# Mutating a minibinder against a bacterial HPt domain

The target is an HPt domain-containing protein from Pseudomonadota, and the sequence used here may be just one domain of it. HPt (histidine phosphotransfer) domains relay phosphoryl groups in bacterial signalling. The binding site is a largely helical surface that mixes nonpolar side chains with polar and charged ones.

Target sequence: MSSDSDGRMPVAAVINLDRLNALRQLDPGGNTAFLKRLVNIFLVSTPEFVKNIETAIQAGDRAELVRAAHSLRSSAANVGAEKLSEICRLLEESGDHLQSDSIVNLLLRLRYEFRSVMNALQQLQGDL

The binder has 84 residues, arranged as three helices and a short tail.

Starting sequence: MTKKEMAKEIKKLAKQILKLGKKFVRLDNRDTAKFLKKGAKKFVKSMRKIADNSDDEEELREALERTKIVHKAFKLNVEDSKPE

Computed backbone of the complex, before any changes:
């Protein structure tokens, strides 16, 4: 397969697989049911968190930005999406600077990294 | 490590896993937090049963290793999710 999809990264470049796979230990007998459920929760719940972050920035709503960014940060940490989690941490810290070029840059980085994480986890889910 | 020492360490780490699972609730992905806390409780119950009842050194060693892996993963996830 020499034809490549633009923007696709290896899952290990986006997700800390050692950290995510450690949670497979929560299932007896080495099955992947817990991991599949954890990934599905992320895939279903986090698009709304990203939308809430975008809306909060547009509305100048600092409290909602912090709340939504924190929710996404926690979700990202739980699936080993460490870069996404770090971007969310930076958004939480910058809640007082909603009008700056730096928050716009963080939002662009968030969108890109979130898409990468979604693609990686969808690929992982298909391989489980 | 002796069988007694492995059983003791399993129970010690299992207690810490439950404490870390409670912290997930404060870290605000409610569906994920509830799921991880529930998984932690089931895992700890299973590991405590092995620690209390097993006479098999290999079973205890495997349980200890699994418990260490889960403990490390929970600790890192909680630390990475803390508010600033």
């Amino acid at each position: 397969m020499s034809s490549d999809s633009d923007g696709r990264m290896p899952v290990a470049a986006v997700i800390n697989l050692d950290r995510l796979n450690a949670l497979r230990q929560l299932d007896p007998g080495g099955n992947t049911a817990f991991l599949k459920r954890l990934v599905n929760i992320f895939l279903v719940s986090t698009p709304e968190f990203v939308k809430n972050i975008e809306t909060a920035i547009q509305a100048g709503d600092r409290a909602e930005l912090v709340r939504a960014a924190h929710s996404l940060r926690s979700s990202a940490a739980n699936v080993g999406a460490e870069k996404l989690s770090e971007i969310c941490r930076l958004l939480e810290e910058s809640g007082d600077h909603l009008q700056s070029d730096s928050i716009v840059n963080l939002l662009l980085r968030l969108r890109y990294e979130f898409r990468s994480v979604m693609n990686a986890l969808q690929q992982l889910q298909g391989d489980l | 490590m002796t069988k007694k020492e492995m059983a003791k360490e399993i129970k010690k780490l299992a207690k810490q896993i439950l404490k870390l699972g409670k912290k997930f609730v404060r870290l605000d992905n409610r569906d994920t937090a509830k799921f991880l806390k529930k998984g932690a409780k089931k895992f700890v119950k299973s590991m405590r049963k092995i620690a209390d009842n097993s006479d098999d050194e290999e079973e205890l060693r495997e349980a200890l290793e699994r418990t260490k892996i889960v403990h490390k993963a929970f600790k890192l996830n909680v630390e990475d999710s803390k508010p600033e």

At the start, binder helix 2 lies against target Leu26, Phe34, Leu38 and Ile41. Helix 3 runs past target Gln25, Ala22 and Arg19, and the tail reaches target Arg73, Arg89 and Glu93.

All structures and binding effects described here are computed, and none has been measured. Each trial mutates the best design so far, called the reference, and is compared with it.

## Trial 1: F35D

The F35D substitution is predicted to reduce affinity for the target. Binder Phe35, in helix 2, rests against target Phe34, Arg37, Leu38 and Ile41. With aspartate there, the binder cannot be placed reliably, so its new contacts are unknown. A plausible inference is that such a short, charged side chain offers this patch too little nonpolar surface. The starting design remains the reference.

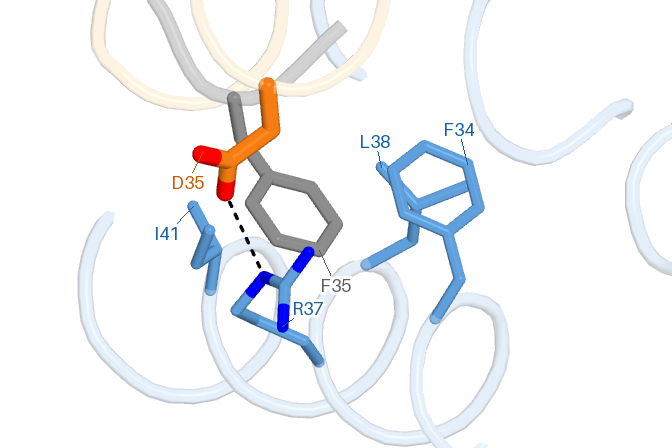
F35D beside target Phe34, Arg37, Leu38 and Ile41, with the old side chain in gray, the new one in orange and target residues in blue. Only one of the repeated predictions is pictured each time, with dashes for its possible hydrogen bonds; the description keeps to bonds found in a majority of the models.

## Trial 2: R30T

The R30T variant, modelled in complex with the target, appears to be a far stronger binder. Arg30, in the loop after binder helix 1, has no consistent partner, whereas Thr30 nestles against target Phe49 and Ser71. Binder Thr32 also gains contact with target Ser75, while helix 3 loses some contact with target Leu23 and Arg19. A compact side chain probably fits where the long, charged arginine cannot settle. R30T is carried forward.

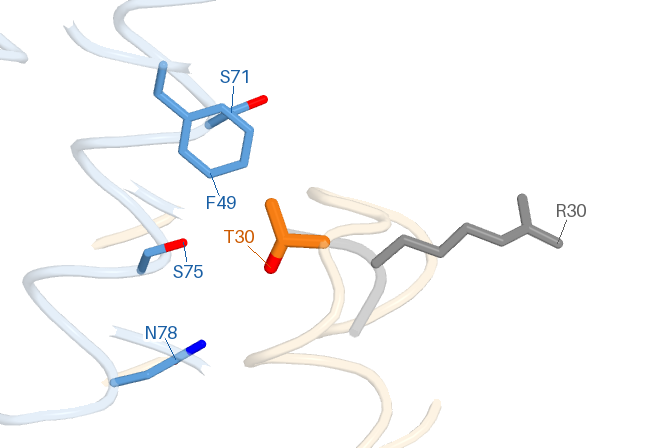
R30T with target Phe49, Ser71, Ser75 and Asn78.

## Trial 3: R66Y/L76M

Carrying R66Y/L76M, the binder is predicted to interact with the target far more weakly than the reference does. In helix 3, Arg66 hydrogen-bonds to the backbone of target Gln25 and Asp27, while Tyr66 only leans on Gln25. Met76 lies against target Arg19, which Leu76 merely grazes. A rigid, uncharged ring may suit position 66 poorly, but the effects of the two mutations cannot be separated. Neither is kept.

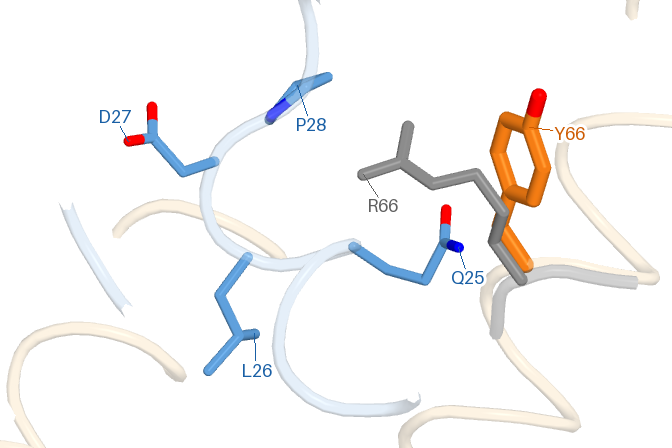
R66Y with target Gln25, Leu26, Asp27 and Pro28.

## Trial 4: E84V

For E84V, the prediction is better binding. Glu84, the binder's last residue, holds its negative charge close to that of target Glu93. Valine keeps the contact with Glu93 and also meets target Arg89 and Glu92. Relief of charge repulsion is the likely benefit, and a nonpolar group can still rest on the carbon stems of charged side chains. The reference becomes R30T/E84V.

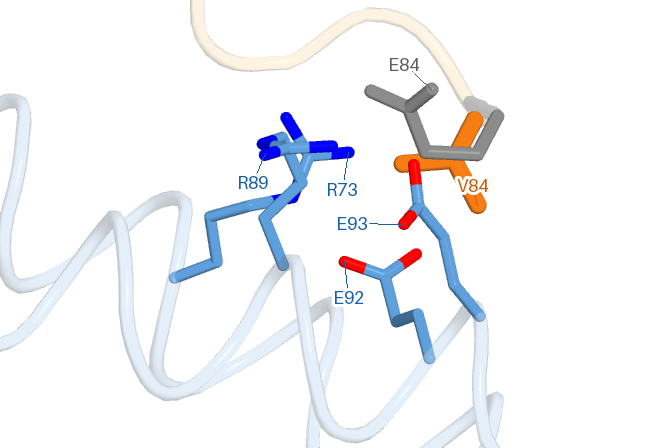
E84V with target Arg73, Arg89, Glu92 and Glu93.

## Trial 5: F43I

The F43I substitution lowers the predicted affinity. Phe43, in binder helix 2, spans target Gln25 and Leu26, but isoleucine reaches only Leu26. Binder Phe74 also loses touch with target Leu23, although binder Phe24 picks up target Asn78. Since both side chains are hydrophobic, the ring's reach and breadth probably make the difference. Phe43 stays.

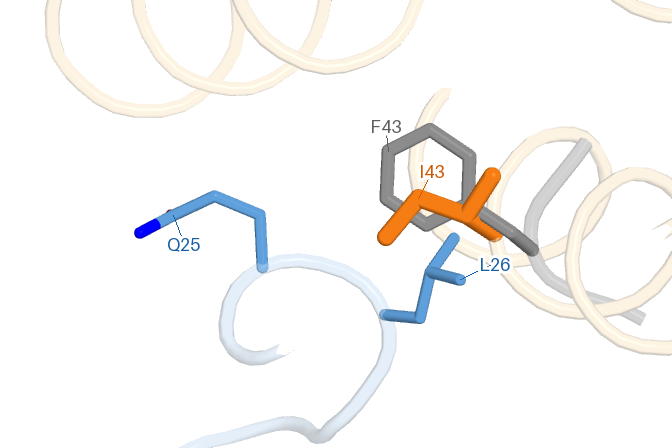
F43I with target Gln25 and Leu26.

## Trial 6: D28W

Modelled with the target, the D28W variant seems a much weaker binder. Asp28, at the end of binder helix 1, sits against target His70 and hydrogen-bonds to Ser71 and Ser74. Tryptophan gives up those bonds and lies across target His70, Arg73 and Ser74. Its large ring system may be too bulky for a spot where the two proteins approach closely. The mutation is dropped.

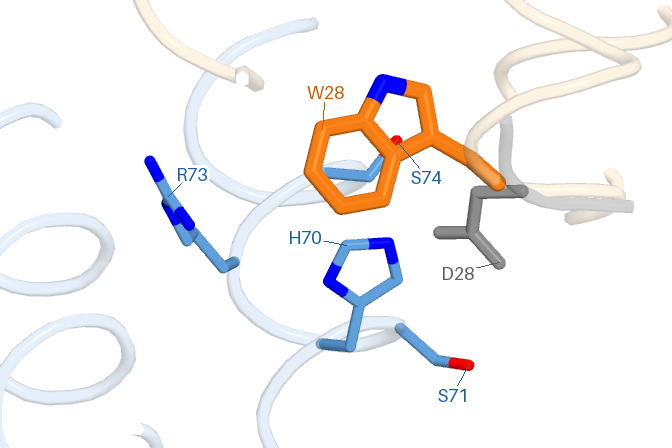
D28W with target His70, Ser71, Arg73 and Ser74.

## Trial 7: G39W/K82W

With G39W/K82W, the computed interaction is about as strong as that of the reference. The binder, however, adopts a different pose. Gly39 in helix 2 only skims target Leu26 and Phe34, whereas Trp39 meets target Gln99, Asp101 and Val104 and hydrogen-bonds to the Gln99 backbone. In the tail, the backbone bond from Lys82 to target Arg73 gives way to a faint contact between Trp82 and target Arg115. A similar outcome can thus conceal a different interface. The pair is not kept.

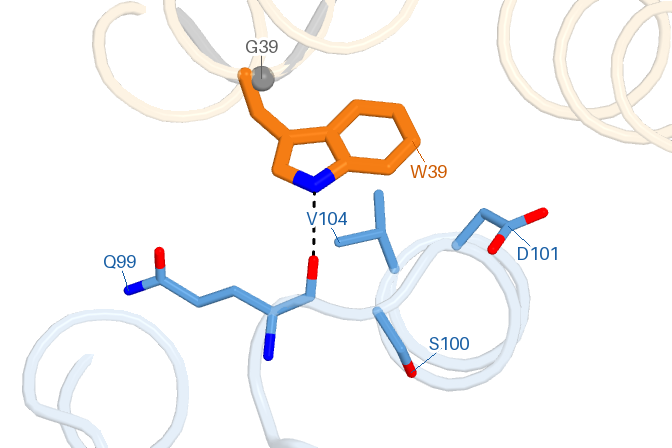
G39W with target Gln99, Ser100, Asp101 and Val104, the old binder superimposed on the new pose.

## Trial 8: F35V

For F35V, the prediction is essentially no difference. Valine touches the same target residues as binder Phe35: Phe34, Arg37, Leu38 and Ile41. This patch apparently does not require an aromatic ring, and a small branched hydrocarbon serves where aspartate does not. The reference keeps Phe35.

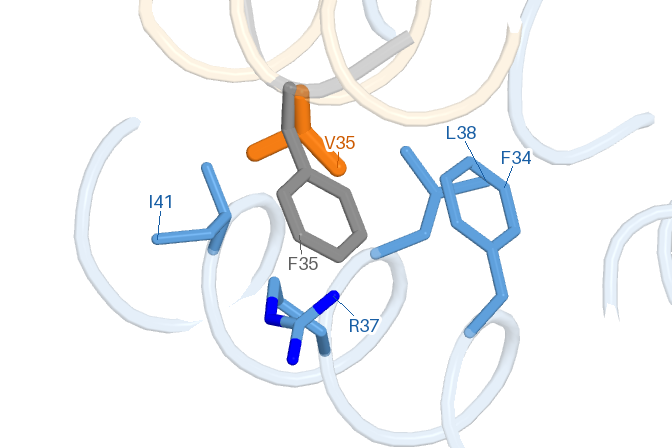
F35V with target Phe34, Arg37, Leu38 and Ile41.

## Trial 9: L36A

The L36A substitution is predicted to be neutral for affinity. Leu36, in binder helix 2, presses against target Phe34, Leu38 and Asn78, all of which alanine hardly reaches. Binder Thr32 also loses contact with target Ile41 and Phe42, while binder Phe24 gains target Asn78. Losing this much hydrophobic contact would normally carry a cost, and the contacts do not explain its absence. Leu36 is retained.

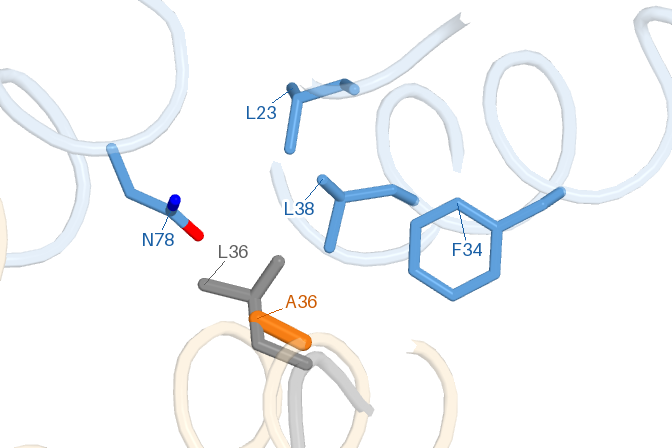
L36A with target Leu23, Phe34, Leu38 and Asn78.

## Trial 10: T32W/N77I

In the modelled complex, the T32W/N77I variant seems no different as a binder. Thr32, in helix 2, touches target Leu38, Ile41 and Phe42 and hydrogen-bonds to Ser75. Tryptophan keeps these neighbours, extends to Val79 and hydrogen-bonds to Asn78 instead. In helix 3, Ile77 still touches target Asn78 but lacks the hydrogen bonds that Asn77 makes to it and to target Arg19. Binder Thr30 also loses target Phe49 and Ser71, so gains and losses may cancel. The reference is unchanged.

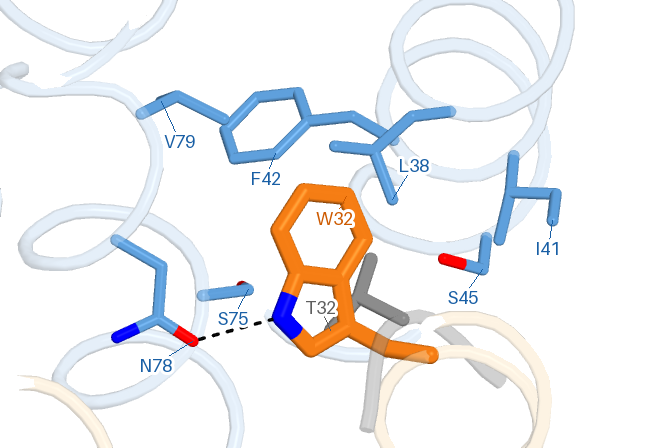
T32W with target Leu38, Ile41, Phe42, Ser75, Asn78 and Val79.

## Trial 11: F24L/D28A

Carrying F24L/D28A, the binder forms a stronger predicted interaction than the reference. Both positions lie in helix 1. Phe24 has no lasting target contact, and Leu24 just brushes target Ser74 and Asn78. Ala28 gives up the aspartate's hydrogen bonds to target Ser71 and Ser74, keeping only a light touch. Elsewhere, binder Thr32 and Asn77 gain contacts with target Asn78, while binder Phe74 loses target Leu23 and Asn77 loses target Arg19.

Smaller side chains may let the helix settle, or alanine may avoid the cost of stripping water from a carboxylate. Neither mutation is tested alone, so the credit belongs to the pair. Both join R30T and E84V in the reference.

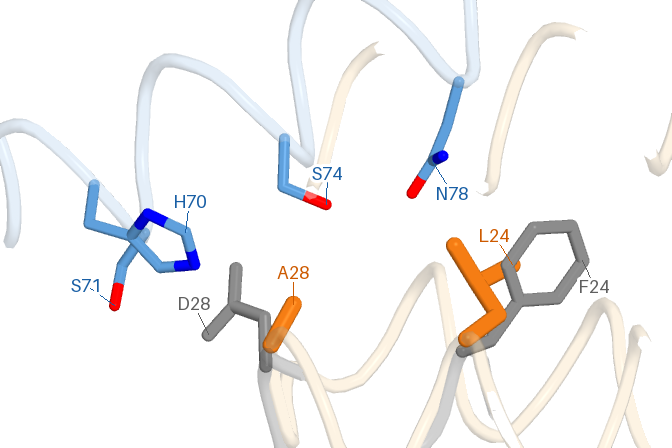
F24L and D28A with target His70, Ser71, Ser74 and Asn78.

## Trial 12: L76Q

For L76Q, the computed call is no difference. In binder helix 3, Gln76 makes fuller contact with target Arg19 than Leu76 does, but adds no hydrogen bond. The position seems peripheral enough to take either a polar or a nonpolar side chain. Leu76 stays.

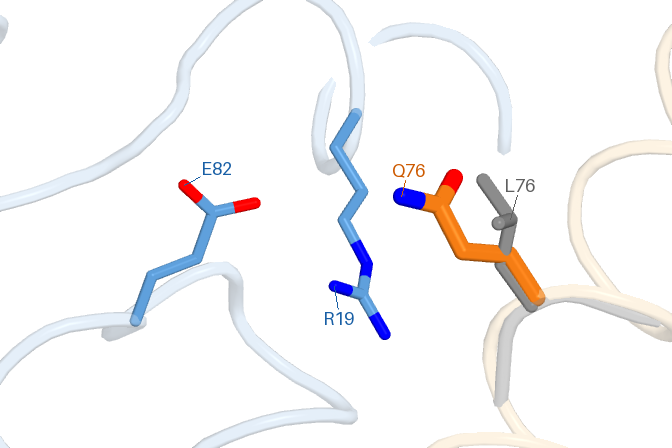
L76Q with target Arg19 and Glu82.

## Trial 13: T32V/F35L

The T32V/F35L substitutions leave predicted affinity about the same. Valine has threonine's shape without its hydroxyl, so binder position 32 loses its hydrogen bond to target Asn78 and sits against Phe42, Ser75 and Asn78. Leu35 covers the same patch as Phe35. Binder Asn77 switches its hydrogen bonding from target Asn78 to Arg19. Preserving nonpolar contact along helix 2 appears sufficient, and the reference stands.

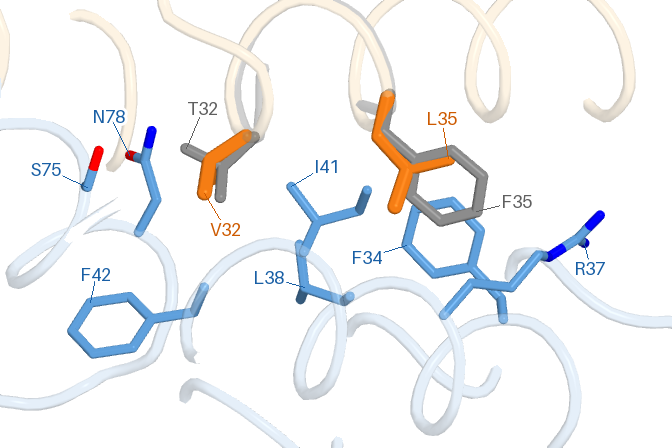
T32V and F35L with target Phe34, Arg37, Leu38, Ile41, Phe42, Ser75 and Asn78.

## Trial 14: F35L

Modelled on its own, F35L seems to bind about as well as the reference. Leucine again meets target Phe34, Arg37, Leu38 and Ile41, although neighbouring binder Leu36 loses target Leu38. Together with F35V, this suggests that the patch accepts hydrophobic side chains of several sizes. The mutation is not carried forward.

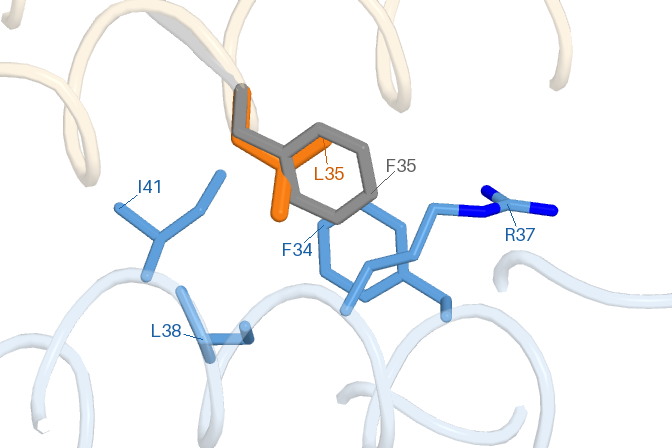
F35L with target Phe34, Arg37, Leu38 and Ile41.

## Trial 15: T32V/R66K

With T32V/R66K, the predicted interaction roughly matches that of the reference. Val32 again keeps its place without a hydrogen bond to target Asn78. Lys66 only grazes target Gln25, giving up the arginine's bonds to Gln25 and Asp27, while binder Leu76 and Asn77 gain bonds to target Arg19.

The Arg66 hydrogen bonds therefore look dispensable here. The large predicted loss with R66Y/L76M may instead reflect the missing charge, the bulky ring or the methionine. The reference keeps Thr32 and Arg66.

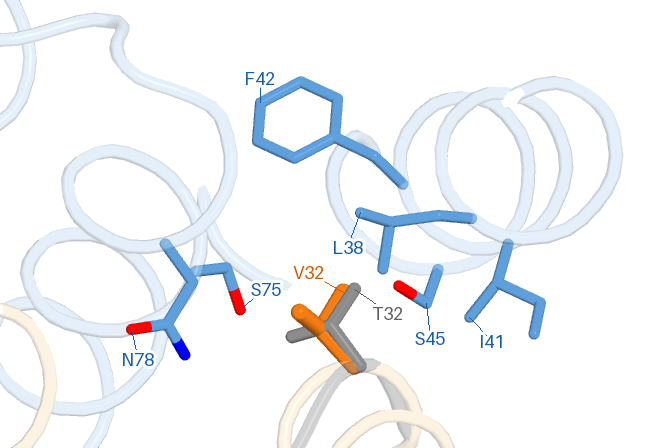
T32V with target Leu38, Ile41, Phe42, Ser45, Ser75 and Asn78.

## Trial 16: D31M/F74I

For D31M/F74I, no real change in binding is predicted. In binder helix 2, Asp31 is at the edge of contact with target Ile41 and Ser45, and methionine settles onto Ser45. In helix 3, Phe74 touches target Leu26, whereas isoleucine finds no regular partner. Binder Leu76 gains contact with target Arg19. These effects may each be small or may offset one another. Neither mutation is adopted.

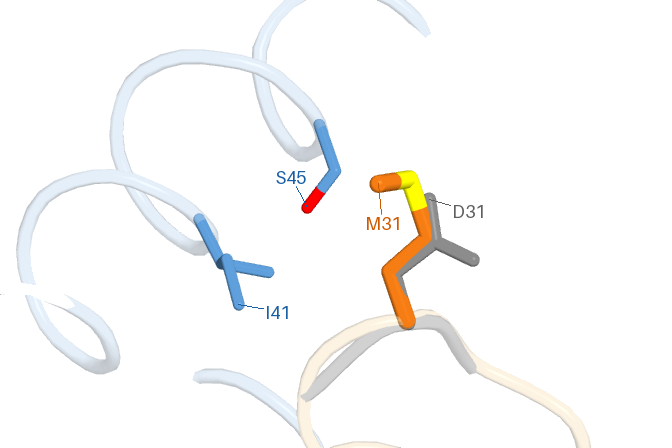
D31M with target Ile41 and Ser45.

## Trial 17: F74K/S81E

The F74K/S81E substitutions, both in helix 3, are predicted to reduce affinity. Lys74 loses the phenylalanine's contact with target Leu26. Glu81 still hydrogen-bonds to target Ser74 but lacks the backbone bond from Ser81 to target His70. Binder Leu36 also loses target Leu23, and binder Asn77 trades target Asn78 for Arg19.

The previous trial loses the Leu26 contact without a net penalty, so the new charges or the missing His70 bond are plausible causes, though neither mutation can be singled out. Both are discarded.

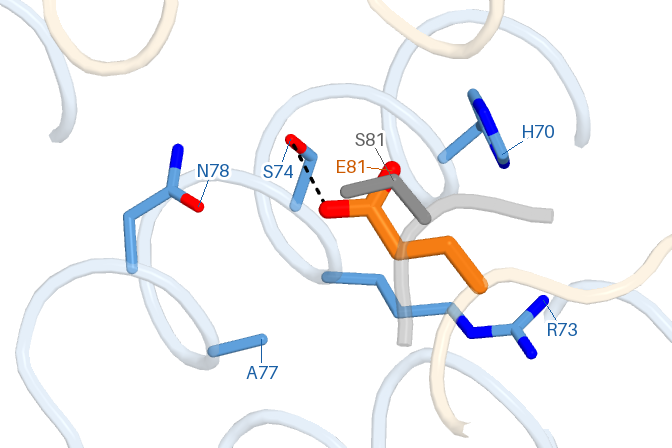
S81E with target His70, Arg73, Ser74, Ala77 and Asn78.

## Trial 18: N77L

The N77L variant, modelled with the target, appears comparable to the reference as a binder. Binder Asn77 hydrogen-bonds to the side chain and backbone of target Asn78. The similarly sized leucine simply rests against that residue, and binder Leu76 gains contact with target Arg19. Hydrogen bonds between proteins replace bonds to water, which may be why these bring little net benefit. Asn77 stays.

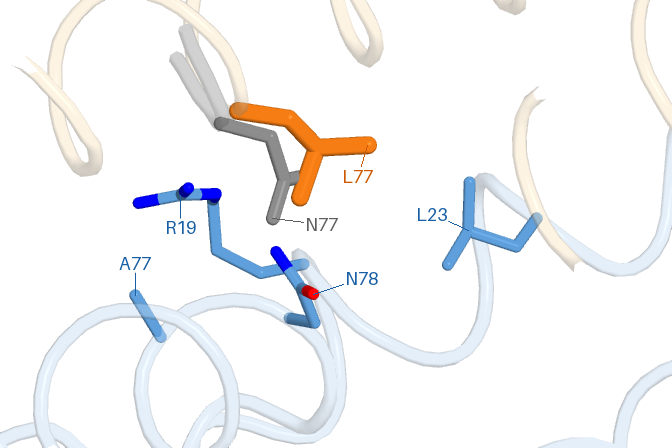
N77L with target Arg19, Leu23, Ala77 and Asn78.

## Trial 19: F35E/P83R

Carrying F35E/P83R, the binder is expected to hold the target about as tightly as the reference. Glu35 loses target Leu38 but keeps Phe34, Arg37 and Ile41, and forms a salt bridge with Arg37. In the tail, Arg83 lies against target His70, which Pro83 only skims.

Glutamate is one carbon longer than aspartate, which may let it cover part of the patch while pairing its charge. The contrast with F35D is only suggestive, since the reference differs and P83R could be compensating. The pair is not kept.

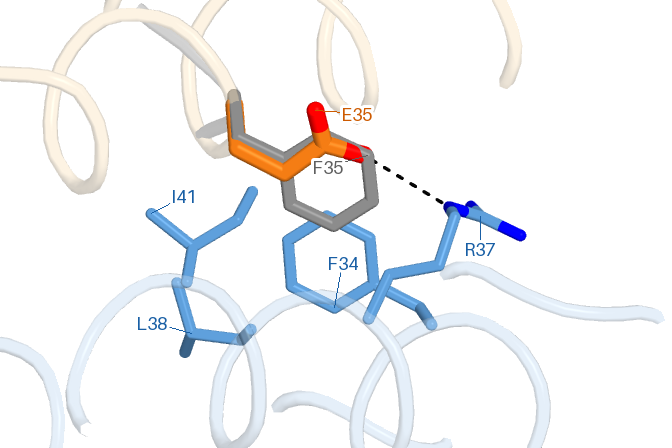
F35E with target Phe34, Arg37, Leu38 and Ile41.

## The resulting design

The best design overall comes from trial 11 and carries F24L/D28A/R30T/E84V. It is predicted to bind far better than the start, and its interface is modelled with confidence.

Final sequence: MTKKEMAKEIKKLAKQILKLGKKLVRLANTDTAKFLKKGAKKFVKSMRKIADNSDDEEELREALERTKIVHKAFKLNVEDSKPV

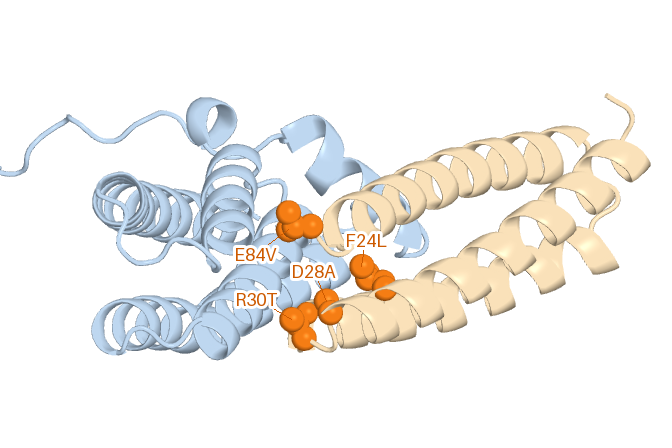
The whole final complex, with the target in pale blue, the binder in pale orange and the side chains that differ from the start as orange spheres.

## What this target wants from a binder

The predictions favor compact, uncharged side chains where helix 1 and the following loop meet target Phe49, His70, Ser71 and Ser74. Threonine at binder position 30 gives a large predicted gain, and Leu24 with Ala28 adds to it. At position 84, near target Glu92 and Glu93, valine is favored over glutamate.

Helix 2 supplies much of the nonpolar interface. Against target Gln25 and Leu26, the predictions prefer the broad ring of binder Phe43. Position 35 accepts phenylalanine, leucine or valine against target Phe34, Leu38 and Ile41. Position 32 takes threonine or, in the pairs tested, valine or tryptophan, and position 36 tolerates alanine.

Helix 3 and the tail add polar contacts: binder Arg66 with target Gln25 and Asp27, binder Asn77 with target Asn78, and binder residues 80 to 82 with target Arg19, His70, Arg73 and Ser74. The hydrogen bonds at positions 66 and 77 appear replaceable, while the salt bridge from binder Asp80 to target Arg19 is untested.

The predictions argue against tryptophan at position 28, aspartate at 35 and isoleucine at 43, and against the pairs R66Y/L76M and F74K/S81E. Overall, they favor side chains of fitting size and the removal of poorly placed charges over the accumulation of hydrogen bonds.